# A nanobody at the surface of a T9SS sorting domain

The target is a T9SS type A sorting domain-containing protein from Chitinophagaceae.

Target sequence: MLDHVLNYPNPFTTRTTFWFDHNRPGQELQVNISIYTVTGKLVKTLRSTIISPGTRSNEVEWNGRDEYGSKIGRGVYIYRLSVRTSDGQQAHKMEKLYIL

Starting nanobody, numbered sequentially along the chain: QVQLVESGGGSVQAGGSLRLSCAASGYTDSILAMGWFRQAPGKEREGVAALIPLVGNTYYADSVKGRFTVSLDNAKNTVYLQMNSLKPEDTALYYCAANVTGLDNALDPGQYDYWGQGTQVTVSA

Folding the sequences together gives this model.
């Protein structure tokens, strides 16, 4: 259900966009992206409801700021991208991202 | 759901070594951290070692640094605890645990979501 999860640019300095492939064209998708430090601490959750007409989405951006609006430091971070479909199925993937 | 099964416990004389294993199954792609914990009779459960699979970072309680090593075999979804130079005070029931929600202290048992049944380690003087 969920494939080819990445963020671009990666590394990024100011902004990055999350990309993923899916098999639910035209459906409403609940997208959640949780971003963690390498110690496992949650720094940001991005939530979006999208309708993806094709099989690839690129609608969720992140500006490198934590929940308090502070720019977080350069380095490696972990993210979990989760998608919930309108028919109740879920999938997720964990990947690394890099901030310059 | 994540299921965790520990193995490798047993009895050993002080100075000896044991290797514990924790096999994970189910939604293992959701695991952010895996940890080893121990509980001696009459004591609270305490953190021993932890690992962040995606990045390989490890953390150790001061009492085991230099003696214990946590490692991961991604192909088998199995975490190991190599315990060397064992002491009688290491005697405890050892648990494997997994976090899927995020944590700020990898050695805090209260921050872990899934637990194994435990494997007994007994170190005689």
């Amino acid at each position: 259900m969920l494939d080819h999860v990445l963020n671009y640019p990666n590394p990024f300095t100011t902004r990055t966009t999350f990309w993923f492939d899916h098999n639910r064209p035209g459906q409403e998708l609940q997208v959640n992206i949780s971003i963690y430090t390498v110690t496992g601490k949650l720094v940001k959750t991005l939530r979006s409801t999208i309708i993806s007409p094709g099989t690839r989405s690129n609608e969720v951006e992140w500006n490198g700021r934590d929940e308090y609006g502070s720019k977080i430091g350069r380095g490696v971070y972990i993210y979990r991208l989760s998608v919930r479909t309108s028919d109740g199925q879920q999938a997720h993937k964990m990947e690394k991202l890099y901030i310059l | 759901q994540v299921q965790l099964v520990e193995s490798g416990g047993g009895s050993v004389q002080a100075g000896g070594s044991l290797r514990l294993s924790c096999a994970a199954s189910g939604y293992t792609d959701s695991i952010l951290a895996m940890g080893w914990f121990r509980q001696a009779p009459g004591k609270e459960r305490e953190g021993v070692a932890a690992l962040i699979p995606l990045v390989g970072n490890t953390y150790y309680a001061d009492s085991v640094k230099g003696r214990f090593t946590v490692s991961l075999d991604n192909a088998k979804n199995t975490v190991y605890l190599q315990m060397n130079s064992l002491k009688p005070e290491d005697t405890a029931l050892y648990y494997c645990a997994a976090n899927v929600t995020g944590l700020d202290n990898a050695l805090d048992p209260g921050q872990y979501d899934y637990w194994g049944q435990g494997t007994q380690v007994t170190v005689s003087a």

All structures and binding effects described here are computed, not measured.

## CDR1 and CDR2 against the target's strands

Grafting S30I onto the starting nanobody improves its predicted grip on the target. In CDR1, Ser30 hydrogen-bonds through its backbone to target Arg80 and His92, and rests against His92. Isoleucine gives up the bond to His92 but keeps the other and packs against both residues. The larger nonpolar side chain probably helps by covering more of the histidine ring and the arginine's hydrocarbon stem. This candidate becomes the baseline, the best design so far.

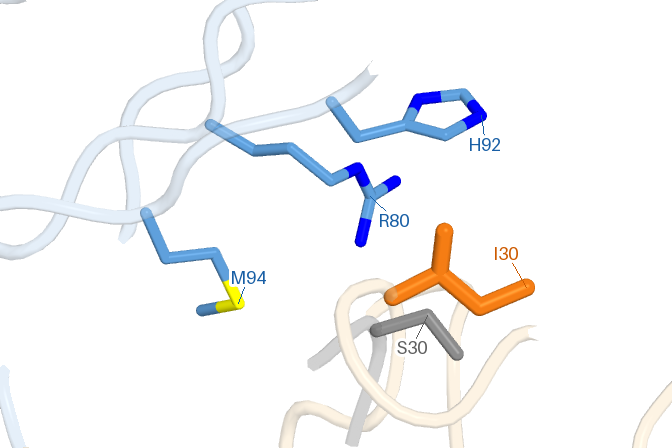
S30I beside target Arg80, His92 and Met94, with the old side chain in gray, the new one in orange and target residues in blue. These views use one predicted model apiece and draw its polar contacts as dashes; some don't hold up in repeat predictions, and the text doesn't count them.

Calculations indicate that L54I, in CDR2, favors complex formation. Leucine and isoleucine both lie against target Ile78, Met94, Glu95 and Lys96. With the same partners and the same size, the gain may come from shape: isoleucine branches closer to the backbone and could fit this patch more snugly. The swap is kept.

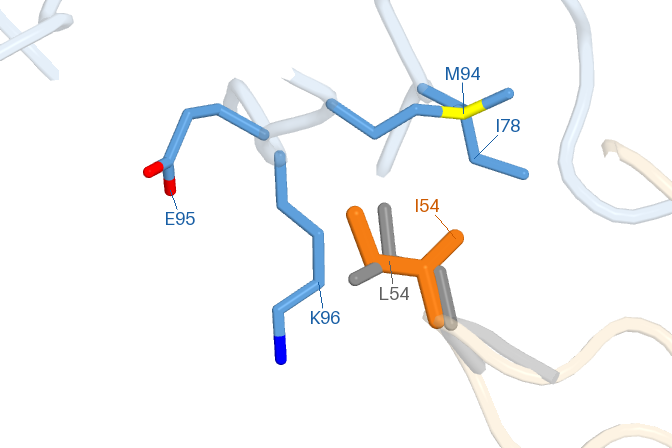
L54I with target Ile78, Met94, Glu95 and Lys96.

If I52T is made, the nanobody is predicted to bind far worse. Ile52 of CDR2 leans on Thr39, in a target loop. Threonine is smaller and more polar, but the candidate has no reliable bound arrangement, so contacts cannot tell us what changes. The baseline stands.

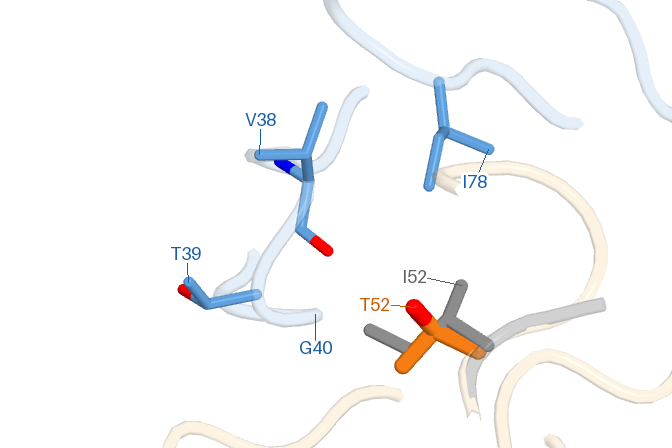
I52T laid onto the baseline's pose, with target Val38, Thr39, Gly40 and Ile78.

I54A is expected to weaken binding. Of isoleucine's partners on the target, alanine reaches only Ile78, leaving Met94, Glu95 and Lys96 behind. Elsewhere, nanobody Leu32 loses target Met94, Ile52 loses target Thr39, and Asn57 loses a hydrogen bond to the backbone of target Val38. A full-sized side chain here seems to help seat its neighbors too, and Ile54 stays.

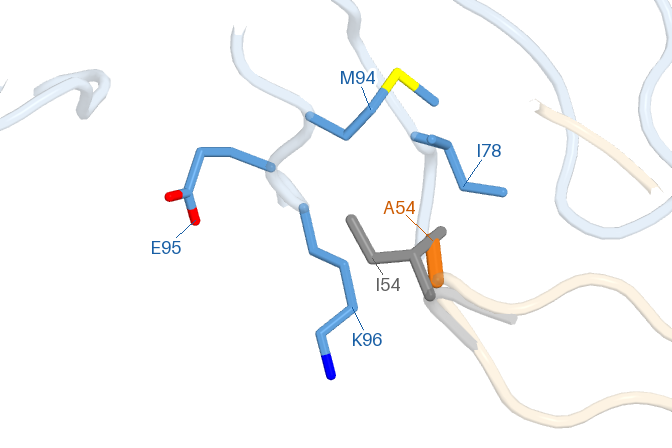
I54A with target Ile78, Met94, Glu95 and Lys96.

## CDR3 near the target's Tyr36 and Lys41

Against the baseline, the L103H candidate loses heavily on predicted affinity. Leu103 of CDR3 makes backbone-to-backbone hydrogen bonds with target Gly40 and Lys41. Histidine could in principle make them too, yet no trustworthy complex emerges. One possibility is that leucine helps hold CDR3 in the shape those bonds require, and a polar ring does not. Leucine is retained.

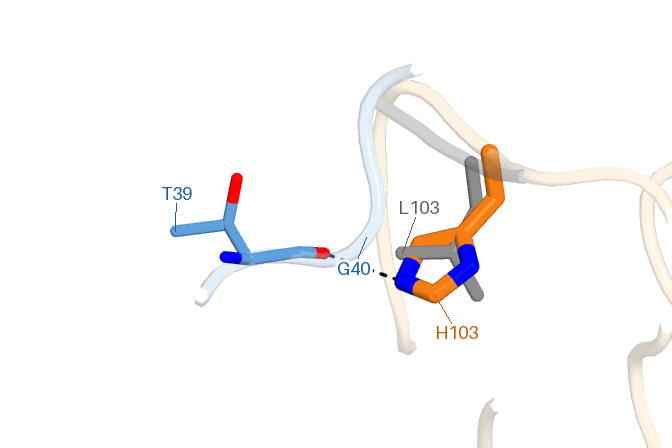
L103H near target Thr39 and Gly40.

Introducing T101R leaves the modelled grip about the same. Thr101 of CDR3 only grazes target Tyr36, and arginine does no more. A long, charged side chain apparently finds nothing to gain or disturb here, so the baseline is unchanged.

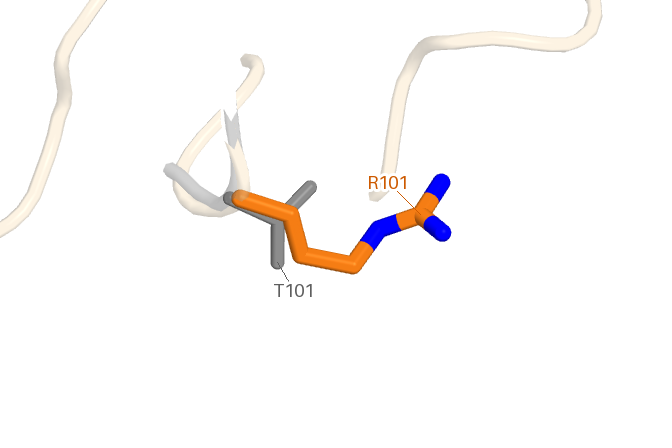
T101R, with no target residue close enough to be drawn.

## The CDRs around the target's Val38–Gly40 loop

Calculations indicate that L32F and Y59K together disfavor complex formation. In CDR1, Leu32 nestles against target Tyr36, Gly40, Ile78 and Met94, and phenylalanine keeps all but Met94. In CDR2, Tyr59 brushes target Val38 and Thr39, while lysine finds no lasting partner. Nanobody Asp104 gains contact with target Lys41. The rigid ring at 32 may fit less well, but either swap could be responsible, and neither is kept.

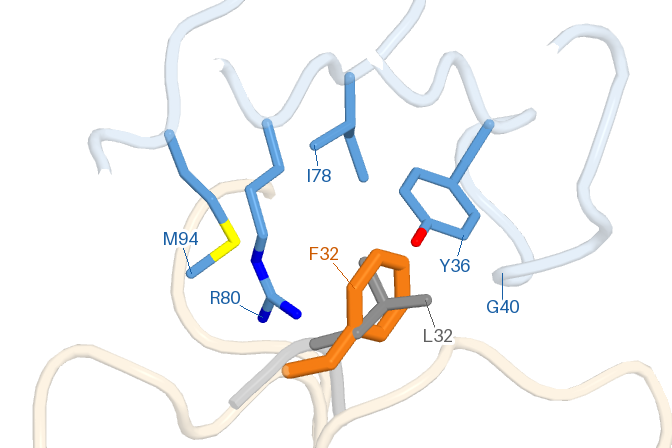
L32F with target Tyr36, Gly40, Ile78, Arg80 and Met94.

If A33V and Y59Q are made, the nanobody is predicted to bind better. Neither alanine nor valine at CDR1 position 33 touches the target consistently, and glutamine gives up Tyr59's faint contact with target Val38 and Thr39. The contacts do not explain the gain or divide it between the swaps. Both enter the baseline.

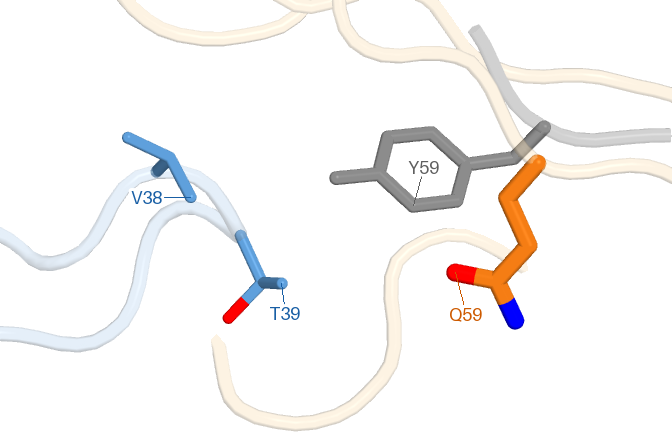
Y59Q near target Val38 and Thr39.

## CDR1 and CDR3 across the target's strands

I30S with T101D is expected to leave binding roughly as it is. Serine keeps the backbone bond to target Arg80 but loses Ile30's packing on His92, and aspartate skims target Tyr36 just as threonine does. Nanobody Asn57 also loses its bond to the backbone of target Val38. Since S30I helps on its own, either aspartate compensates or isoleucine matters less in this baseline. The pair is set aside.

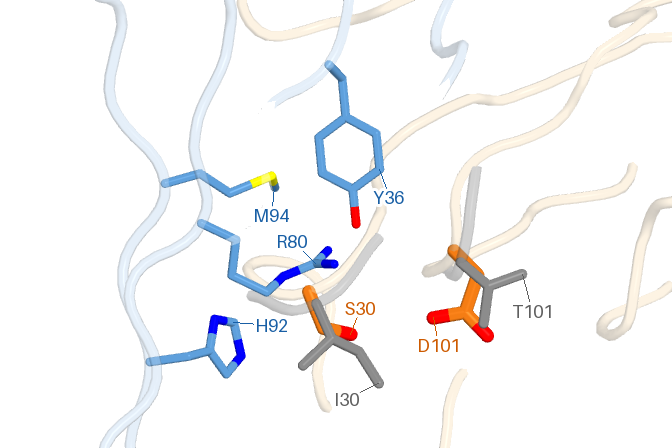
I30S and T101D with target Tyr36, Arg80, His92 and Met94.

Against the baseline, the candidate with L32R and T101P loses by a wide margin on predicted affinity. No dependable complex is found. Arginine brings a charge to where Leu32 meets the largely nonpolar patch of target Tyr36, Gly40 and Ile78. Proline replaces a threonine that scarcely reaches the target, but it restricts the backbone next to nanobody Val100, which hydrogen-bonds to target Arg80. Either could be damaging, and both are dropped.

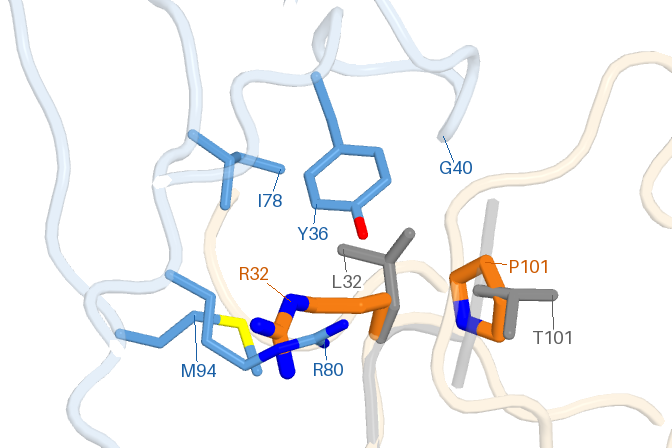
L32R and T101P laid onto the baseline's pose, with target Tyr36, Gly40, Ile78, Arg80 and Met94.

Grafting I30L and I31V onto the baseline leaves its predicted grip essentially unchanged. Leucine preserves the backbone bond to target Arg80 and the packing on His92, and also lies against Arg80. Valine, like Ile31, only just reaches target Met94, while nanobody Asp29 gains contact with target His92. These CDR1 positions seem to tolerate similar nonpolar side chains, and the baseline stays.

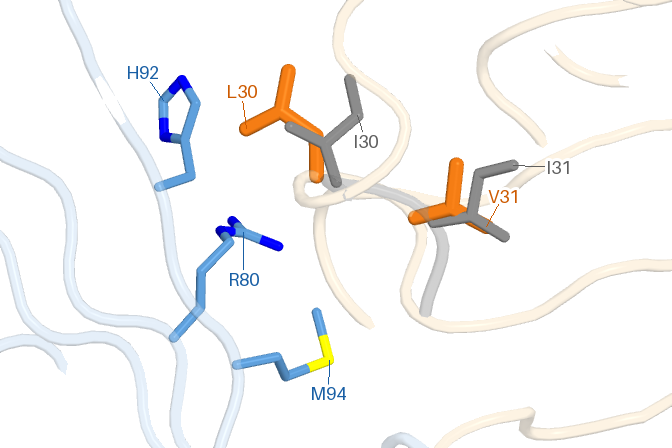
I30L and I31V with target Arg80, His92 and Met94.

## Both ends of the target's Val38–Lys41 loop

Calculations indicate that Y27T together with I52T favors complex formation. CDR1 position 27 has no consistent target contact before or after. Where Ile52 rests on target Thr39, Thr52 packs against Val38 and hydrogen-bonds to its backbone. Nanobody Asn57 loses its own bond to that backbone, and Gln59 settles against target Thr39. Both swaps are carried forward.

Recall that I52T alone is predicted to be very harmful in an earlier baseline. Threonine's hydroxyl suits a backbone partner, but its value apparently depends on context: Thr27, Val33 and Gln59 are all new since then, and we cannot tell which matters.

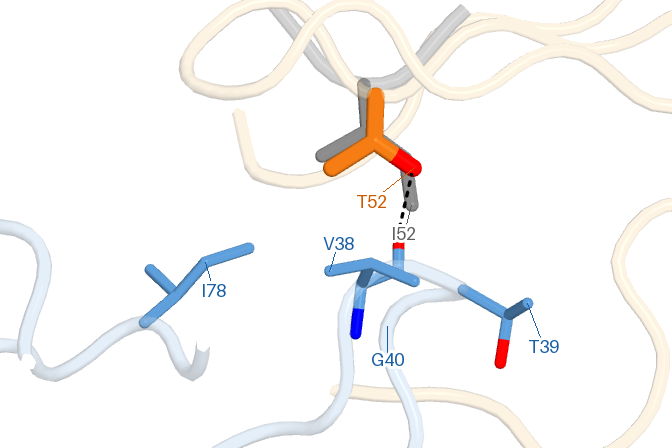
I52T with target Val38, Thr39, Gly40 and Ile78.

If D104S is made, the nanobody is predicted to bind about equally well. Asp104 of CDR3 has only marginal contact with target Lys41, and serine has none that persists. The opposite charges look like a useful pair, but evidently contribute little. The swap is not adopted.

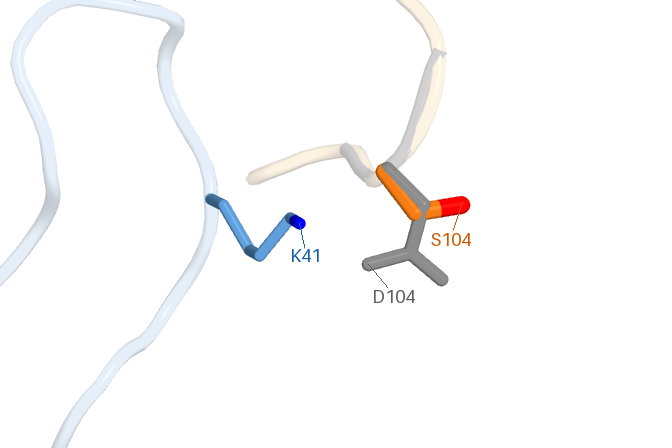
D104S near target Lys41.

V33L with T52N is expected to weaken binding greatly. In this baseline, Val33 lightly touches target Thr39 and Gly40, and Thr52 holds target Val38. The candidate yields no convincing bound structure. Leucine may crowd the loop, or asparagine may miss threonine's bonding geometry, but the two effects cannot be separated. Val33 and Thr52 remain.

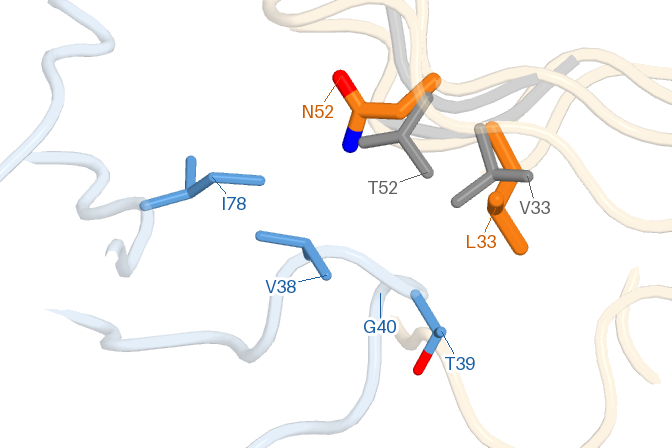
T52N and V33L laid onto the baseline's pose, with target Val38, Thr39, Gly40 and Ile78.

## CDR2 and CDR3 near the target's Ile78 and Tyr36

Against the baseline, the candidate with I54V and T101A falls far behind on predicted affinity. Valine, one carbon shorter than isoleucine, keeps target Ile78 and Met94 but loses Glu95 and Lys96. Alanine loses the slight touch on target Tyr36, and nanobody Leu103 loses its backbone bond to target Lys41. Shortening residue 54 plausibly hurts, as with I54A, though T101A may share the blame. Neither swap is kept.

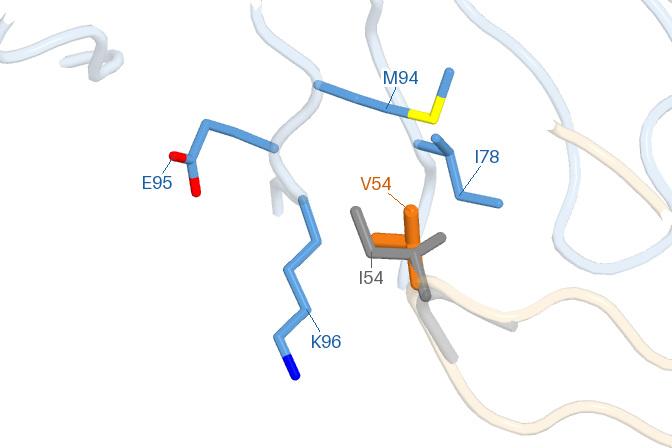
I54V with target Ile78, Met94, Glu95 and Lys96.

Introducing T101S leaves the modelled grip much as it is. Serine, like threonine, only brushes target Tyr36, so the missing methyl group appears to do little at the interface. The baseline keeps Thr101.

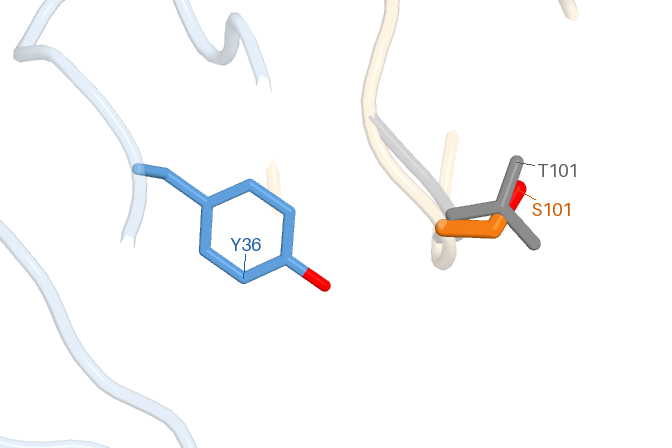
T101S near target Tyr36.

## What this target wants from a binder

The best design carries Y27T, S30I, A33V, I52T, L54I and Y59Q. It is predicted to bind far better than the starting nanobody, with a confidently modelled interface.

Final sequence: QVQLVESGGGSVQAGGSLRLSCAASGTTDIILVMGWFRQAPGKEREGVAALTPIVGNTQYADSVKGRFTVSLDNAKNTVYLQMNSLKPEDTALYYCAANVTGLDNALDPGQYDYWGQGTQVTVSA

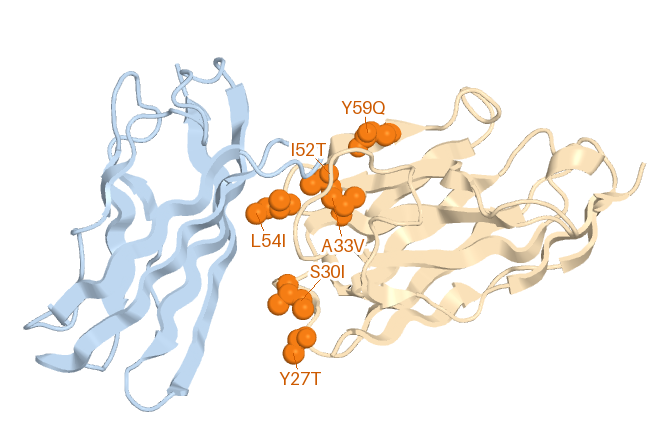
The whole final complex, with the target in pale blue, the nanobody in pale orange and side chains that differ from the start as orange spheres.

The predictions favor nonpolar side chains over the target's strands. Isoleucine is the best residue tried at nanobody position 54, spanning target Ile78, Met94, Glu95 and Lys96, with nanobody Val55 alongside. Leu32 covers target Tyr36, Gly40 and Ile78. Isoleucine or leucine suits position 30 beside target His92, although its advantage over serine is not seen in every setting.

Backbone hydrogen bonds anchor this packing: nanobody residues 30 and 100 to target Arg80, and Leu103 to target Gly40 and Lys41. Nanobody Thr52 adds a bond to the backbone of target Val38, but is favored only in the company of Thr27, Val33 and Gln59. Position 101 accepts arginine or serine and position 104 accepts serine, without predicted gain.

The predictions argue against shortening residue 54 or putting histidine at 103. Less certainly, because these swaps come in pairs, they discourage phenylalanine or arginine at 32, leucine at 33, asparagine at 52, lysine at 59, and proline or alanine at 101.